The target was a Tir chaperone protein (CesT) family protein from Caenimonas koreensis.

Target sequence: MQTSVDLERCCANGYQPGMNTNTFQTLCEGLCDLLQEPRFELPETLEGTIAFHLNLQGVAVNFLYFPETCADHLFILTEFGAVPETDPRAIDMFKALMDANFVLPHPNPPTMSRNPVTGEMVLRCVQPFEGATSAGLLEVVRHAVAAALEWRKTFFLGPGLPSPVGPEVNASRDFA

Starting binder: GLTKEEEKKLKKEEKKLEEQIEEVEEELEEVKEDEDMDKKEKKKRIKQLERKLNALKFFLQITQAILLVFN

Predicted structure:
Amino acid sequence: MQTSVDLERCCANGYQPGMNTNTFQTLCEGLCDLLQEPRFELPETLEGTIAFHLNLQGVAVNFLYFPETCADHLFILTEFGAVPETDPRAIDMFKALMDANFVLPHPNPPTMSRNPVTGEMVLRCVQPFEGATSAGLLEVVRHAVAAALEWRKTFFLGPGLPSPVGPEVNASRDFA
Amino acid sequence: GLTKEEEKKLKKEEKKLEEQIEEVEEELEEVKEDEDMDKKEKKKRIKQLERKLNALKFFLQITQAILLVFN
């Protein structure tokens, strides 16, 4: 695959690398306005990539735009937290996140991954610029933050231990 | 794997981001220590600088992750 071929296809489809830089800034400023927070100043980068950071209810959310490689979409990365790897259920916590990736019936589903630098689990949402609004992005973020808070509370594990082969099958044995 | 050219560009970007982070951290400390600035404006500027700092730090993590995974 040649870089020049990719650029020609982008131009033929009615867009150019970097065409959405102003759109990205406008969307992020609108998010700040909706959250009643001060607007931001875009950091300078060597490749024109830009990032915008929010913190909602103790959940970090980063918006990214890669004008050279993905001009038509922005990325929303929501930090869930690290799996406590000394926890005996750590493998089950990783499995639950991987299972969630499999069962999402969406043409462009959010994906869960691990930041290898920090160990944080991160939900990656890909959003097209076409049709995007700050209010729509805020709804995506609110759902992602809610999922992160639920994960921090439950790790998406079932309500109980022990295992199916143990003396007790679940934590509700004293119900009737 | 990364080519030598790609690795060199990523290391240059890493260094640039580290320098930008240091500059923002210095500015943030200067604003926090400014006793003559209006309290409301100071709070607004601190939040703006903290947002910029976090964005740069996250972008640095992405650059470092690429170097780590594909080295």

All structures and binding effects described here are model predictions, not experimental findings.

The first step was F59R, in the binder's second helix, where the phenylalanine lay against target T45 and T49. The ranking hardly moved, and the starting design remained the current lead. The arginine touched target T49 and A51 and hydrogen-bonded to the T49 backbone, but the first helix lost contacts with target L46 and E47, so gains and losses may have cancelled.

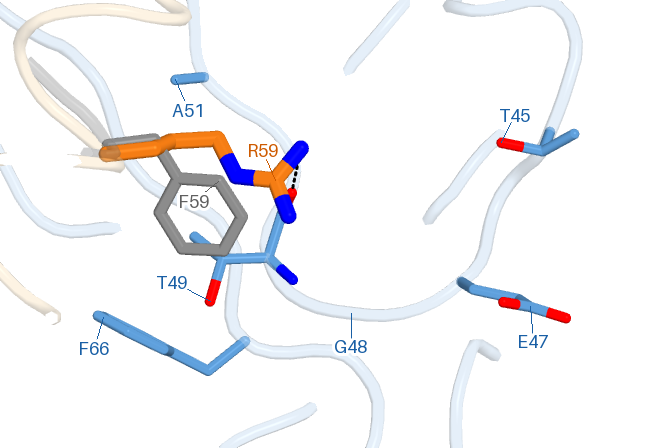
F59R near target T45, T49 and A51, with the old side chain gray, the new one orange and target residues blue. Each close-up shows one of several predicted models, with close polar atoms joined by dashes; the text follows the consensus of the predictions, so the two can differ.

Next, K52V+N54D changed two second-helix residues that rested on target P43 and H53, respectively. By the model, this design was far less likely to bind, and it was dropped. It could not be placed reliably on the target, so contacts offered no explanation, and neither mutation could be blamed alone.

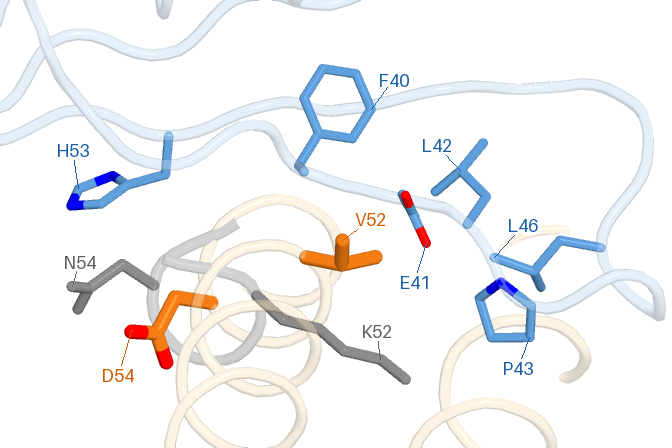
K52V+N54D, with target F40, P43 and H53.

A65Y put a large aromatic ring where a small alanine met target P116. The design ranked far lower and was discarded. No dependable bound arrangement emerged; perhaps there was too little room for tyrosine beside the proline.

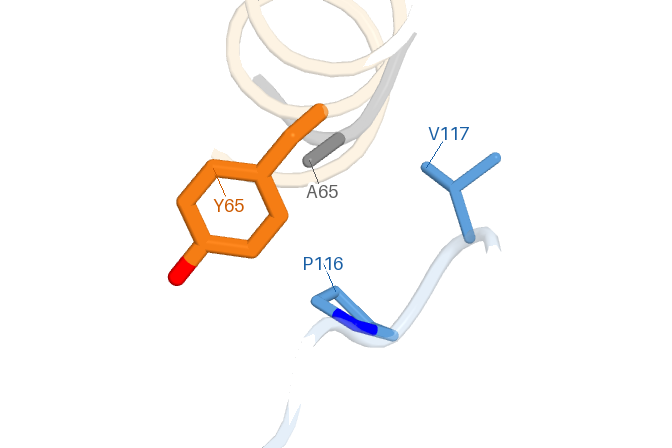
A65Y beside target P116 and V117.

F59L exchanged the phenylalanine on target T45 and T49 for leucine. This was predicted to strengthen binding greatly, and the design became the current lead. The leucine nestled against target P43, E44, T45 and A51. A compact nonpolar side chain probably fitted this junction of loop and strand better than a rigid ring or a long, charged arginine.

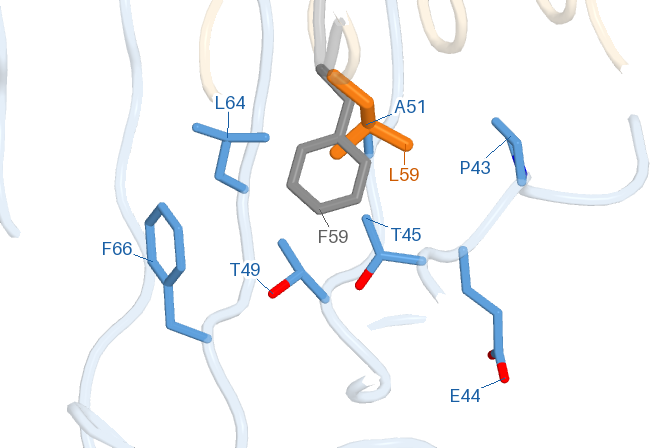
F59L among target P43, E44, T45, T49 and A51.

On that background, K52E reversed the charge of a lysine that only grazed target F40, E41 and P43. The mutant ranked lower and was set aside. The glutamate's contacts were just as faint and did not explain the drop, although a negative charge may be unwelcome near this acidic loop.

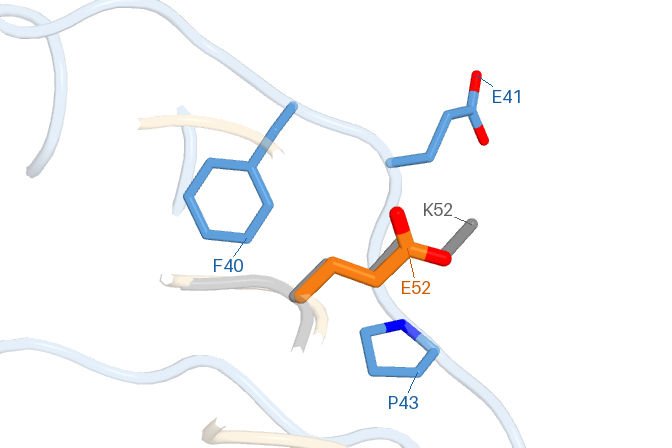
K52E near target F40, E41 and P43.

Q61R replaced a second-helix glutamine that hydrogen-bonded to target N115 and leaned on T118. Predicted binding weakened, so the glutamine stayed. The arginine still touched target T118 and formed a salt bridge with E79, but lost the bond to N115. The new charge pair apparently did not make up for that neutral hydrogen bond.

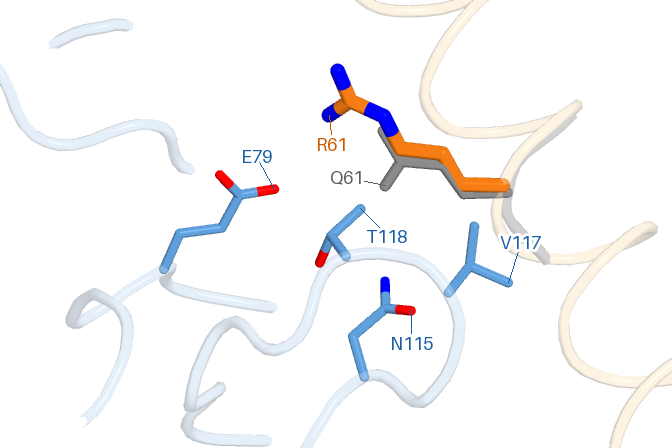
Q61R with target E79, N115 and T118.

In the first helix, K16Y altered a lysine lying against target L46. The model judged the result more likely to bind, and K16Y joined F59L in the current lead. The tyrosine covered both T45 and L46 of the target, while binder L17 reached target T45 and binder E13 gained a hydrogen bond to the backbone of target E47. The tyrosine seems to have helped seat this loop against the helix.

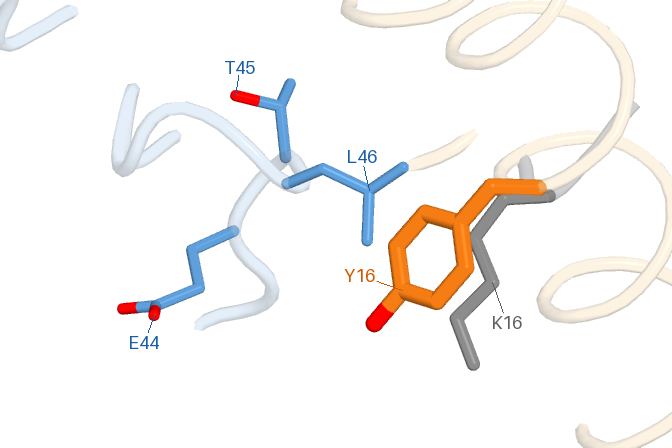
K16Y alongside target E44, T45 and L46.

The following step, Q61M, put a nonpolar side chain in place of the glutamine that engaged target N115 and T118. It ranked below the current lead and was not kept. Methionine touched target N115 and V117, and binder M61's helix also gained a contact between R51 and target F52. As with arginine, however, the hydrogen bond to target N115 was gone, which suggested that the glutamine's amide mattered.

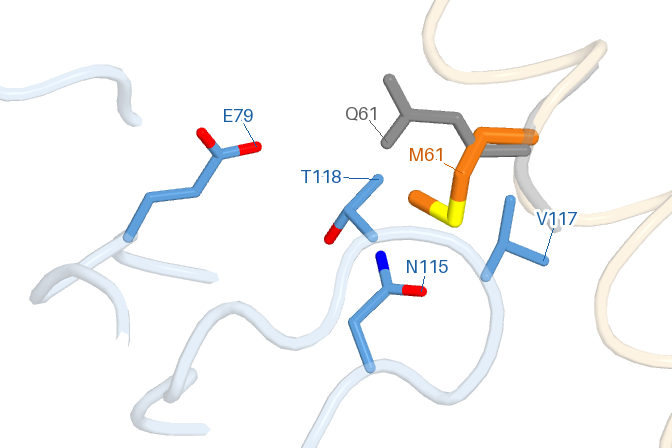
Q61M with target N115, V117 and T118.

R51I removed a second-helix arginine that lay against target E37 and F40 and formed a salt bridge with E37. The mutation was predicted to weaken binding and was rejected. Isoleucine contacted target F40 and H53. Losing the salt bridge may have cost something that this short, branched side chain could not recover through packing.

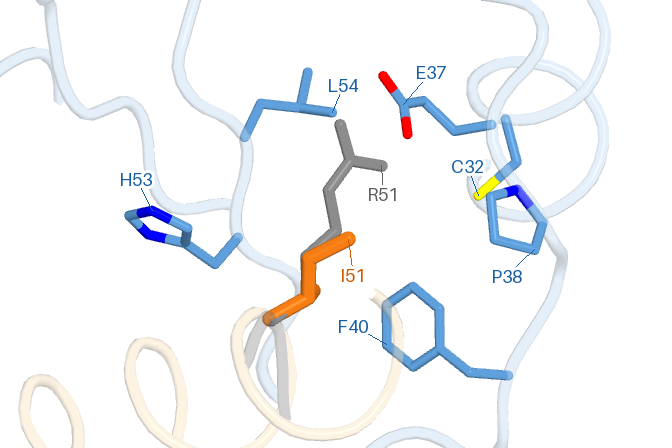
R51I near target E37, F40 and H53.

F58E+I62M changed two residues facing the target's strands: the phenylalanine had covered target N62, L64 and L77, and the isoleucine had touched L64. The ranking was essentially unchanged, and the current lead stood. The glutamate hydrogen-bonded to target N62 but sat near the like-charged E79, while the methionine reached target L64 and F66. These effects may have offset one another, but the step could not separate them.

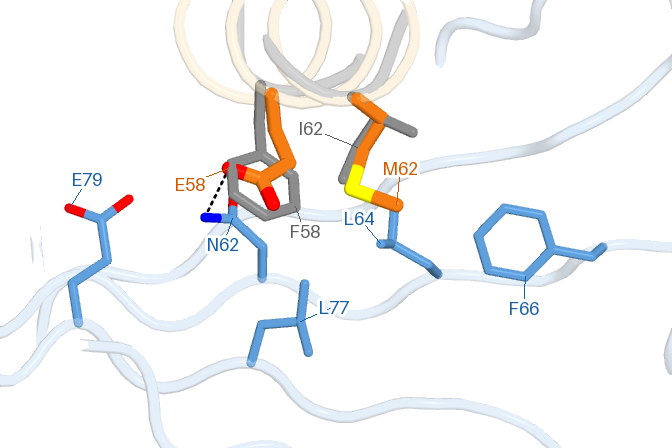
F58E+I62M facing target N62, L64, F66, L77 and E79.

K47E reversed the charge of a second-helix lysine that formed a salt bridge with target E37 and rested on P38. By the model, binding was about as likely as before, and the mutation was not adopted. The glutamate merely brushed target P38, while binder R51 lost its packing against target E37 and gained a hydrogen bond to the H53 backbone. Either the lysine's salt bridge was worth little, or this adjustment compensated.

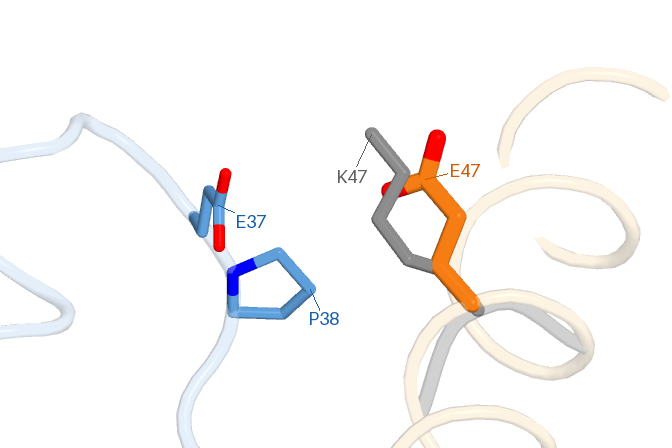
K47E beside target E37 and P38.

Y16F removed only the hydroxyl from the tyrosine covering target T45 and L46. Predicted binding fell sharply, and tyrosine was retained. The phenylalanine touched target E44, T45 and L46, but binder K12, E13 and L17 lost packing against that loop. The second helix gained contacts, including a salt bridge from binder R45 to target E41. The hydroxyl may have helped position the first helix, though no hydrogen bond from it to the target was identified.

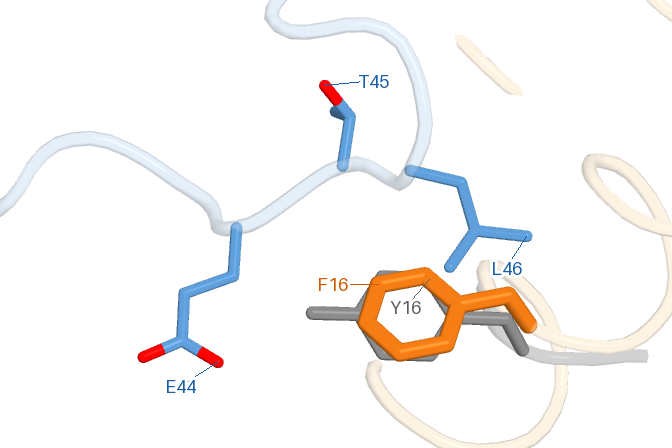
Y16F alongside target E44, T45 and L46.

R51M+F58I replaced both the arginine on target E37 and F40 and the phenylalanine on target N62, L64 and L77. The pair ranked higher, and both mutations entered the current lead. Methionine kept the contact with target F40, isoleucine kept that with N62, and binder A55 now met target F52. Smaller side chains may have let the helix settle closer, though neither mutation could be credited alone. The arginine's salt bridge was evidently dispensable in this combination.

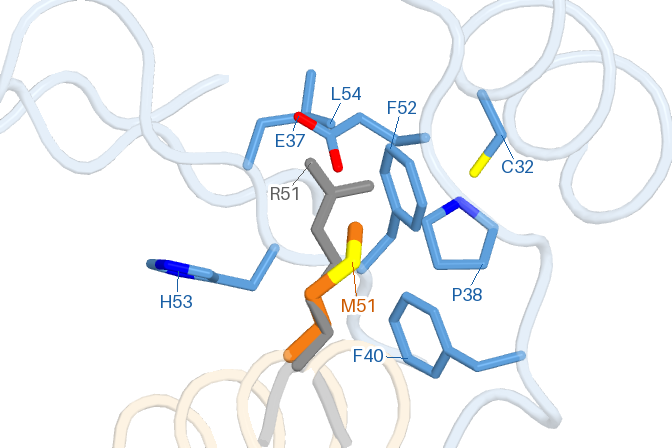
R51M with target E37, F40, F52 and H53.

L56I swapped the second-helix leucine on target P43 for its isomer. This made no appreciable difference to predicted binding, so leucine stayed. Isoleucine touched the same proline, suggesting that either nonpolar shape could serve.

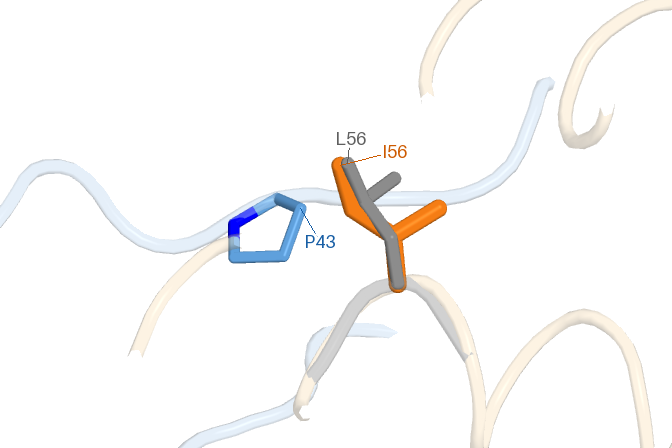
L56I next to target P43.

A65W introduced tryptophan at the alanine facing target P116. The design was less likely to bind, by the model, and was not carried forward. The tryptophan touched target P116, but binder L68 no longer did. Together with the tyrosine result, this suggested that bulk here crowds the helix away from the loop.

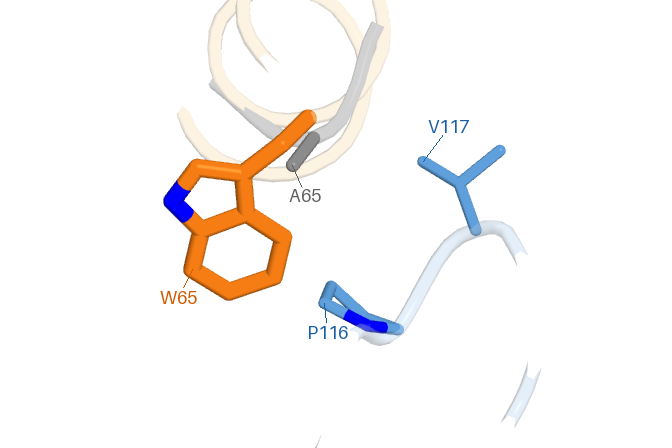
A65W beside target P116 and V117.

The best design overall carried K16Y+R51M+F58I+F59L. It ranked far higher than the start, and its interface was predicted with confidence.

Final binder: GLTKEEEKKLKKEEKYLEEQIEEVEEELEEVKEDEDMDKKEKKKRIKQLEMKLNALKILLQITQAILLVFN

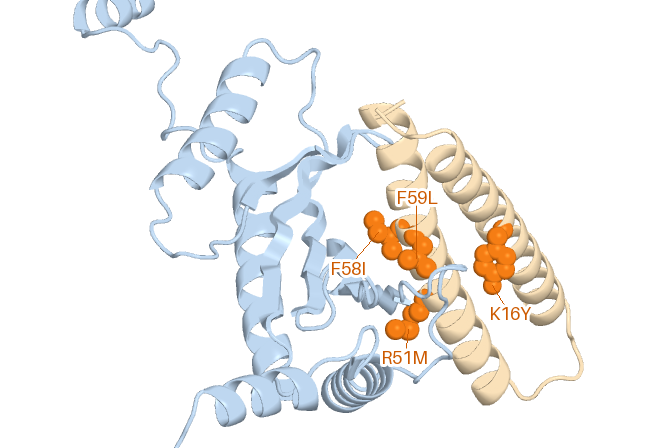
The whole final complex, with the target pale blue, the binder pale orange and the side chains of K16Y+R51M+F58I+F59L as orange spheres.

Above all, the predictions favored a close fit to the target loop from P43 to E47. On the binder, that meant leucine at 59, tyrosine at 16 supported by K12, E13 and L17, and either leucine or isoleucine at 56. Along the second helix, they favored methionine at 51 together with isoleucine at 58, against target F40 and N62. They also preferred glutamine at 61, to hydrogen-bond with target N115, and a small alanine at 65, beside target P116.

The binder changes they disfavored were large aromatics at 65, phenylalanine in place of tyrosine at 16, arginine or methionine at 61, glutamate at 52, R51I on its own, and K52V+N54D. Salt bridges were a poor guide: designs that gained one could rank lower, and one that lost one ranked higher. For this target, the predictions appeared to reward side-chain fit and a well-placed hydrogen bond more than added charge pairs.